Designing a nanobody against the terminase small subunit

The target is the terminase small subunit: MRKTVNEQAEEILKKAEAFGVDKNFFFITTFRRYMVQLKILNELESAIKNDGVLVTKEYVKGRKNIYSHPAIQDYNRTTDSANKTVSTLMKIISRFSSDDNSSAEEDPLLKLINGGEDNEK

The starting binder is this nanobody, numbered sequentially along its chain: EVQLVESGGRLVRTGGSLRLSCAASGSIFNLPRIGWFRQAPGKEREVVALIYIRFEYPWHADFVKGRFTISRDNAKNTVYLQMNSLKPEDTAVYYCAASDSYSDFDYWGQGTQVTVSS

Folding the sequences together gives this model.
Amino acid sequence: MRKTVNEQAEEILKKAEAFGVDKNFFFITTFRRYMVQLKILNELESAIKNDGVLVTKEYVKGRKNIYSHPAIQDYNRTTDSANKTVSTLMKIISRFSSDDNSSAEEDPLLKLINGGEDNEK
Amino acid sequence: EVQLVESGGRLVRTGGSLRLSCAASGSIFNLPRIGWFRQAPGKEREVVALIYIRFEYPWHADFVKGRFTISRDNAKNTVYLQMNSLKPEDTAVYYCAASDSYSDFDYWGQGTQVTVSS
Repeated sequence: MRKTVNEQAEEILKKAEAFGVDKNFFFITTFRRYMVQLKILNELESAIKNDGVLVTKEYVKGRKNIYSHPAIQDYNRTTDSANKTVSTLMKIISRFSSDDNSSAEEDPLLKLINGGEDNEK
Repeated sequence: EVQLVESGGRLVRTGGSLRLSCAASGSIFNLPRIGWFRQAPGKEREVVALIYIRFEYPWHADFVKGRFTISRDNAKNTVYLQMNSLKPEDTAVYYCAASDSYSDFDYWGQGTQVTVSS
């Protein structure tokens, strides 16, 4: 019994593990952000489902107007951010997978010889 | 090696509350996932709630969202399932489970029976 969103997150975890990236610092921190984004999306969906997409508000005393539910804009923005985070997760997996057939990390000594940890050339 | 022991299952009335406990004999801090499954008679085992430990993220299945809450107490090496607004369809054996990977759950408790009467 898995939702599409949770199912995608688990598939990303399985893929990262299969390629030896699941304990990588950049993967962990990025995936943590992805999980927070998923929680936010779920809460925004619940708010819209409970209240409807249109709501009545009285921002000016004595006047009631119909507006889009404020969570709709946040939902769209969070969806966009989550999609970018997935793209970043795939790049992290791909980068470490393509550099090492047995693991996602390079030899630390080799990095030092090539000019430090951020210079893989 | 991790051993898991559930407790707290009993008979409760519809609308009642119950807290299940899962005591672990090894450290659960380094495991990817720990949580709760349930199996009603004649049905397949289903996931109820999980904690993704490395990400400090609790997850709940839709059929229990808003009613059940998973939590843990690091000092006691214990995971809890707080069950509120119980329904007869929540009647099942509840299992604590933990995994060494994101593919399968490797460690299982013996289960604790929860029965919700009308």

Binding is judged here from predicted interfaces, so structures and outcomes alike are computed, not measured.

Relative to the starting design, our first reference, is the Y52H candidate predicted to be a tighter or a looser binder? Far looser. In the reference, Y52 in the binder's CDR2 loop hydrogen-bonds to the target's E10 and rests against its L13 and M35. Histidine keeps a ring but is shorter and more polar, so it plausibly suits those two hydrophobic side chains less well. That is an inference, since the candidate cannot be placed reliably on the target.

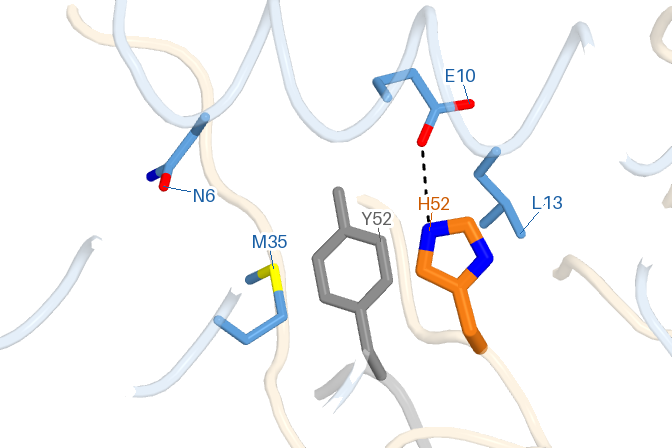
Y52H beside target residues N6, E10, L13 and M35, with the old side chain in gray, the new one in orange and the target's residues in blue. These views use one predicted model apiece and draw its polar contacts as dashes; only those that persist from model to model count as bonds in the text.

Would W59F disrupt binding to the target? No, predicted binding looks undisturbed. W59 in CDR2 only grazes the target's N6, whereas the smaller phenylalanine settles against its T4 and V5. The new contacts bring no clear advantage, so the reference keeps its tryptophan.

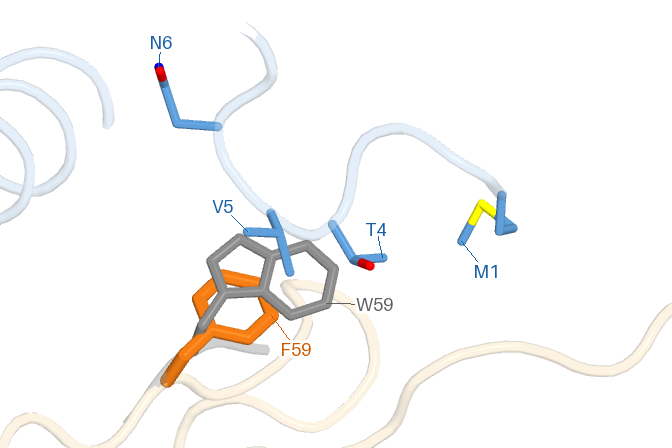
W59F with target residues M1, T4, V5 and N6.

Does Y102S raise, lower or preserve predicted binding? It lowers it sharply. Y102 in CDR3 lies against the target's L13 and E17 and shares a backbone hydrogen bond with E17. Serine retains a hydroxyl but gives up the whole ring, and no dependable binding position emerges. The likely loss is the broad surface that tyrosine lays over this target helix.

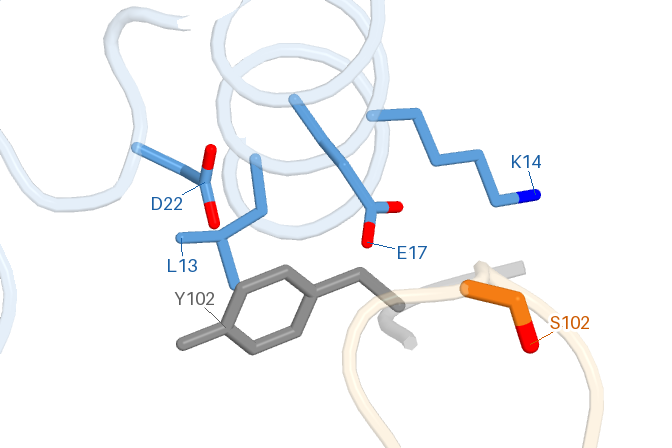
Y102S overlaid on the reference pose, with target residues L13, K14, E17 and D22.

Is the Y52N candidate expected to bind more tightly or more loosely than the reference? Much more loosely, and where it would sit is unclear. Asparagine can form hydrogen bonds, but it is probably too short to reach the target's E10 as tyrosine does, and it offers L13 and M35 little nonpolar surface.

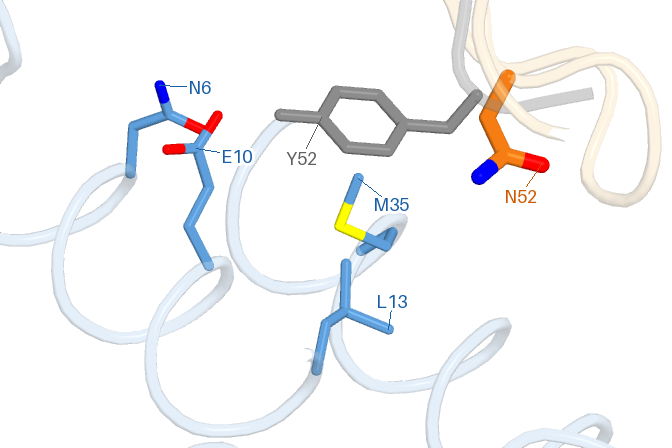
Y52N superimposed on the reference pose, near target residues N6, E10, L13 and M35.

Would R54E disrupt binding? Yes, the prediction is severe disruption. R54 in CDR2 forms a salt bridge with the target's D22, leans on K23 despite their shared positive charge, and has a backbone hydrogen bond with R32. Glutamate might seem a good partner for K23, but it would trade attraction to D22 for repulsion. The candidate finds no convincing fit, which suggests that the D22 pairing matters more.

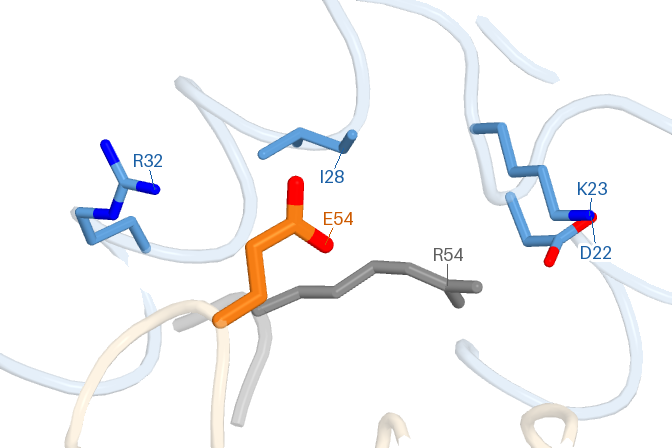
R54E placed on the reference pose, with target residues D22, K23, I28 and R32.

Does Y57P raise, lower or preserve binding? It lowers computed binding greatly. The ring of Y57 in CDR2 sits against the target's M35. Proline removes that aromatic surface, restricts the backbone and lacks an amide hydrogen. Either lost packing or a distorted loop could be responsible, and without a trustworthy model of the complex we cannot separate the two.

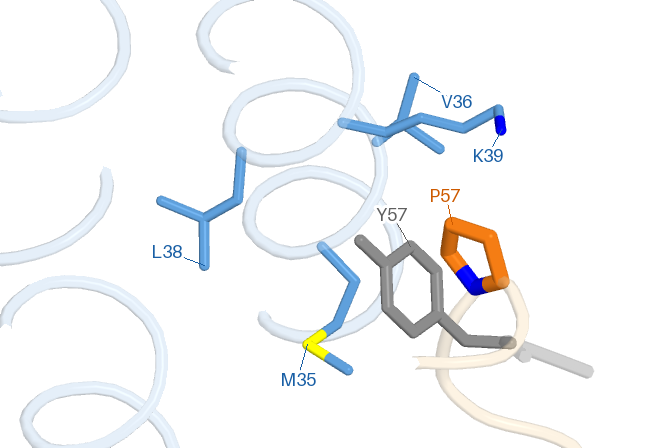
Y57P overlaid on the reference pose, beside target residues M35, V36, L38 and K39.

Compared with the reference, is Y52L a tighter or a looser binder? Looser in the prediction, though the drop is smaller than with histidine or asparagine. Leucine cannot hydrogen-bond to the target's E10, but it is hydrophobic and may partly replace tyrosine against L13 and M35. Its placement is uncertain, so it is the comparison among the three mutations that suggests nonpolar bulk matters here.

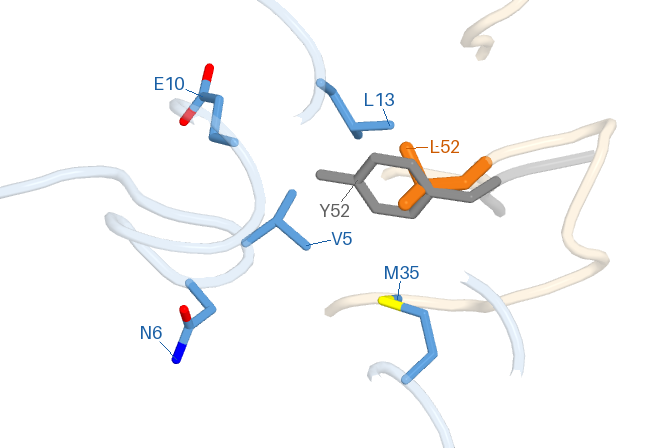
Y52L among target residues V5, N6, E10, L13 and M35.

Would Y102D disturb binding to the target? Yes, modelled binding suffers badly, and the nanobody has no well-defined position. Aspartate removes the ring that covers the target's L13 and brings a negative charge toward its E17. Poor packing and repulsion may both contribute, although serine has already shown that a large loss needs no added charge.

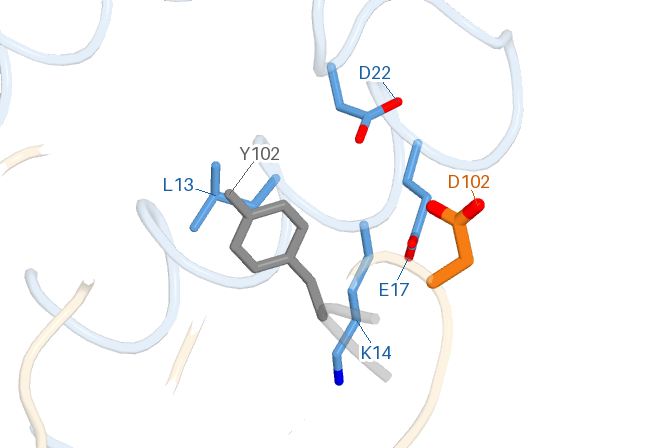
Y102D set onto the reference pose, with target residues L13, K14, E17 and D22.

Is predicted binding raised, lowered or preserved by R54Y? Lowered, by a wide margin. Tyrosine keeps a large side chain and removes the like charge beside the target's K23, but it cannot form a salt bridge with D22. No reliable arrangement results, so losing arginine seems costly even when the charge is not reversed.

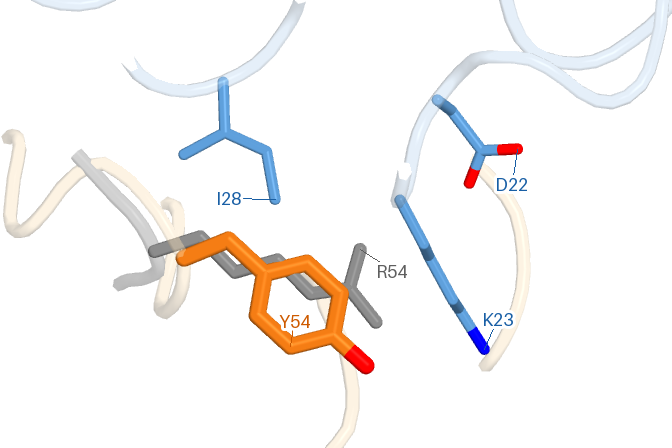
R54Y with target residues D22, K23 and I28.

Does the D100Y candidate bind more tightly or more loosely than the reference? Neither; its predicted affinity is about the same. D100 in CDR3 only brushes the target's E17, and tyrosine does likewise. Elsewhere, the binder's F55 picks up contact with the target's M35, to no evident benefit. Position 100 appears peripheral, and the mutation is not carried forward.

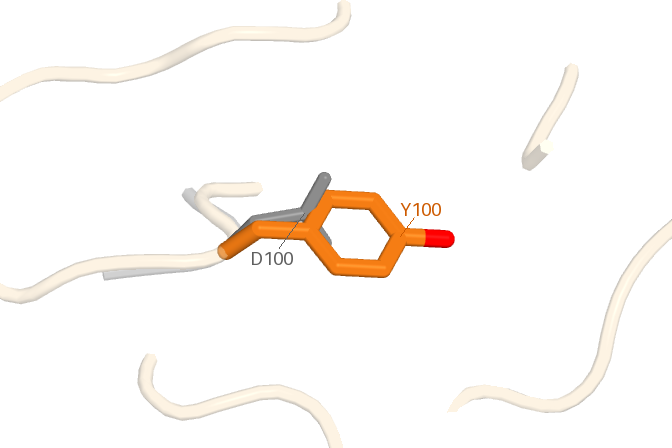
D100Y, with no target residue near enough to be drawn.

Would S101D, next door, disrupt binding? Yes, it is predicted to do so severely. S101 makes only glancing contact with the target's E17, so lost contacts hardly explain the result, and the candidate gives no credible complex to inspect. An added negative charge near E17 may be repelled, or it may reshape CDR3 and displace the binder's Y102. Light contact does not guarantee freedom to mutate.

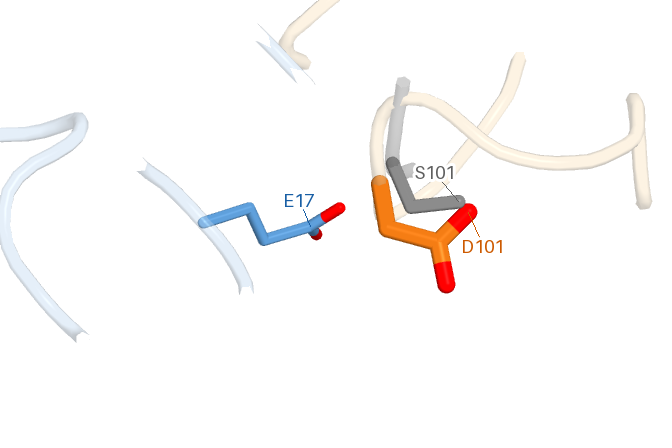
S101D beside the target's E17.

Does Y102R raise, lower or preserve binding? It lowers expected binding steeply. Arginine could in principle pair with the target's E17, yet no settled fit appears. A flexible, charged chain is presumably a poor substitute for a ring lying across L13 and E17, even when its charge complements the neighbourhood.

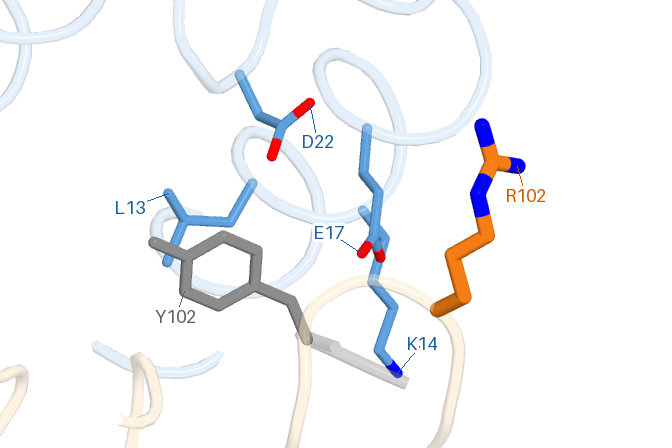
Y102R superimposed on the reference pose, near target residues L13, K14, E17 and D22.

Relative to the reference, is R33L predicted to be tighter or looser? Far looser. R33 in the binder's CDR1 forms a salt bridge with the target's E10, the same glutamate that the binder's Y52 reaches. Leucine is shorter and uncharged, and the candidate cannot be positioned with confidence. A reasonable reading is that E10 needs a positive partner when the nanobody covers it.

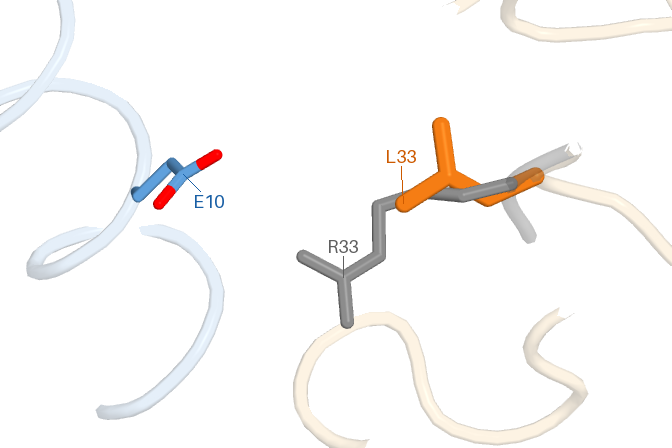
R33L placed on the reference pose, with the target's E10.

Would R54F disrupt binding? Yes, computed binding falls a long way, leaving the geometry of the complex in doubt. Phenylalanine could conceivably rest on the hydrocarbon part of the target's K23, but it offers no charge to D22. Glutamate, tyrosine and phenylalanine all forfeit that salt bridge, which is the simplest explanation for their shared result.

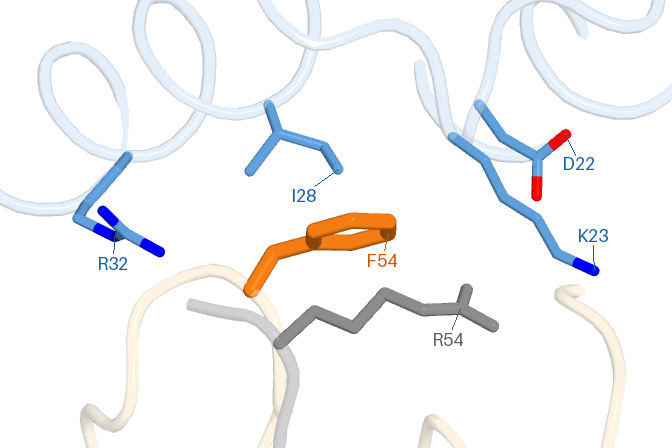
R54F overlaid on the reference pose, with target residues D22, K23, I28 and R32.

Does Y57F raise, lower or preserve predicted binding? It raises it, and this candidate becomes the reference. Where tyrosine rests on the target's M35, phenylalanine contacts M35, V36 and K39. Removing the hydroxyl probably lets the ring sit more comfortably on the nonpolar surface of this helix. The gain comes despite the loss of hydrogen bonds elsewhere: that between the binder's Y52 and the target's E10, and the backbone bond between the binder's R54 and the target's R32.

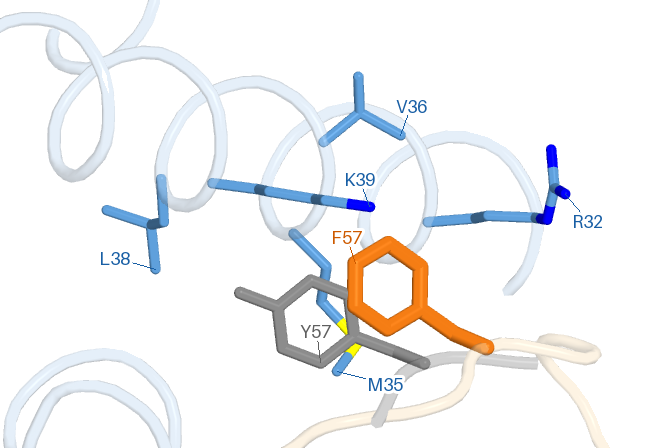
Y57F among target residues R32, M35, V36, L38 and K39.

Against the reference that now carries F57, is Y102L a tighter or a looser binder? Much looser, by prediction. Here Y102 touches the target's L13, E17 and D22 and keeps its backbone hydrogen bond with E17. With leucine, no clear binding position is found. Hydrophobicity alone seems insufficient, perhaps because leucine lacks tyrosine's reach, flat face and polar tip.

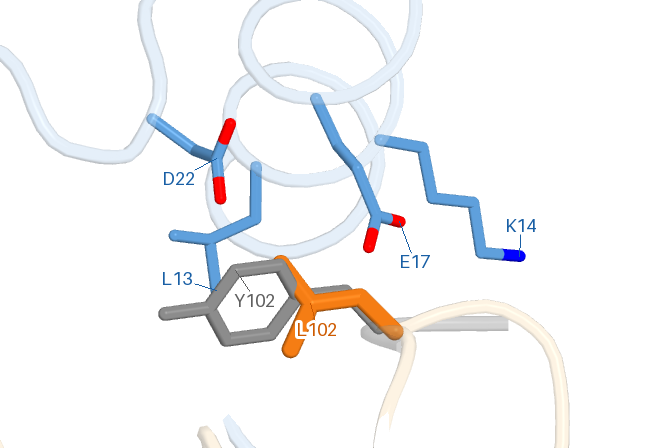
Y102L set onto the reference pose, beside target residues L13, K14, E17 and D22.

Would F55I disrupt binding? No, it enhances predicted binding, and it joins Y57F in the reference. F55 in CDR2 contacts the target's L13, F27, I28, F31, R32 and M35. Of these, isoleucine keeps only F31 and R32, along with the backbone hydrogen bond to R32. Meanwhile, the target's E10 gains a salt bridge with the binder's R33 and recovers its hydrogen bond with Y52, while the binder's Y52 and F57 lose contact with the target's V5 and K39, respectively. The smaller side chain may let the loops settle into a better position around E10, outweighing the lost packing.

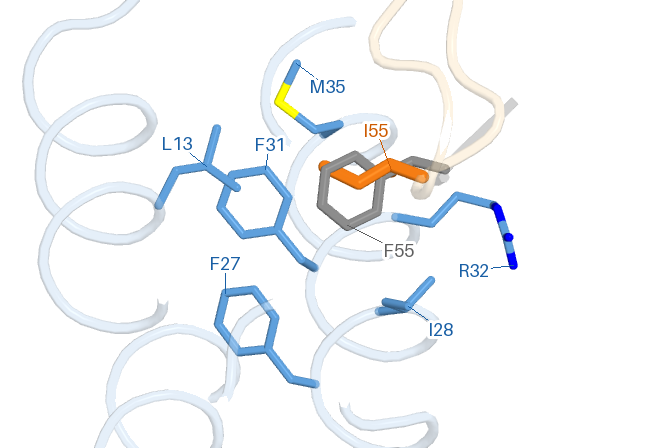
F55I with target residues L13, F27, I28, F31, R32 and M35.

Does Y102V raise, lower or preserve binding? It lowers modelled binding drastically. In the current reference, Y102 spans the target's L13, K14, E17 and D22, with the backbone hydrogen bond to E17 intact. Short, branched valine is unlikely to cover that stretch, and the candidate's place on the target is unresolved. The tyrosine stays.

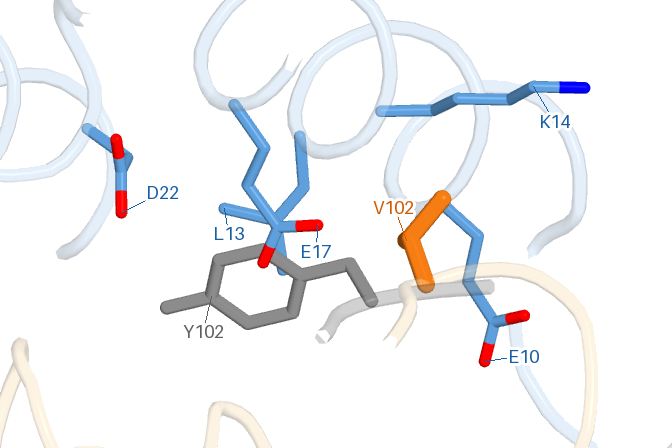
Y102V near target residues E10, L13, K14, E17 and D22.

The best design overall carries Y57F and F55I: EVQLVESGGRLVRTGGSLRLSCAASGSIFNLPRIGWFRQAPGKEREVVALIYIRIEFPWHADFVKGRFTISRDNAKNTVYLQMNSLKPEDTAVYYCAASDSYSDFDYWGQGTQVTVSS

It is predicted to bind far better than the starting nanobody, although confidence in its modelled interface is only moderate.

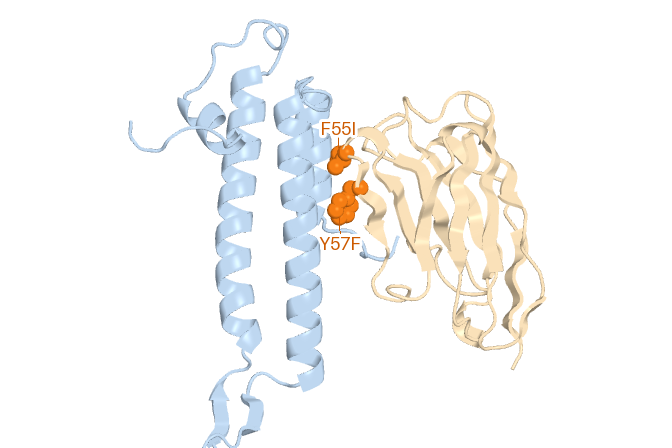
The whole final complex, with the target in pale blue, the binder in pale orange and the side chains changed by F55I and Y57F as orange spheres.

What, then, does this target want from a binder? The predictions favor arginines at binder positions 33 and 54, paired with the target's E10 and D22. They favor tyrosine at 52, where it reaches the target's E10 while covering L13 and M35, and at 102, where it lies across L13, K14, E17 and D22. They also favor nonpolar side chains of suitable shape: isoleucine over phenylalanine at 55, against the target's F31 and R32, and phenylalanine over tyrosine at 57, against M35 and V36.

Around this core, the final model shows salt bridges from the binder's E46 and E56 to the target's R2 and R32, respectively. The binder's F37 also rests on the target's M1, and its D62 hydrogen-bonds to the target's N42, but no candidate tests these positions. Phenylalanine at 59 and tyrosine at 100 are tolerated without benefit.

The predictions argue against giving up either arginine, swapping Y52 for a smaller residue or Y102 for a nonaromatic one, and placing proline at 57 or aspartate at 101. They favor keeping the charge pairs and both tyrosines while adjusting the hydrophobic fit of CDR2.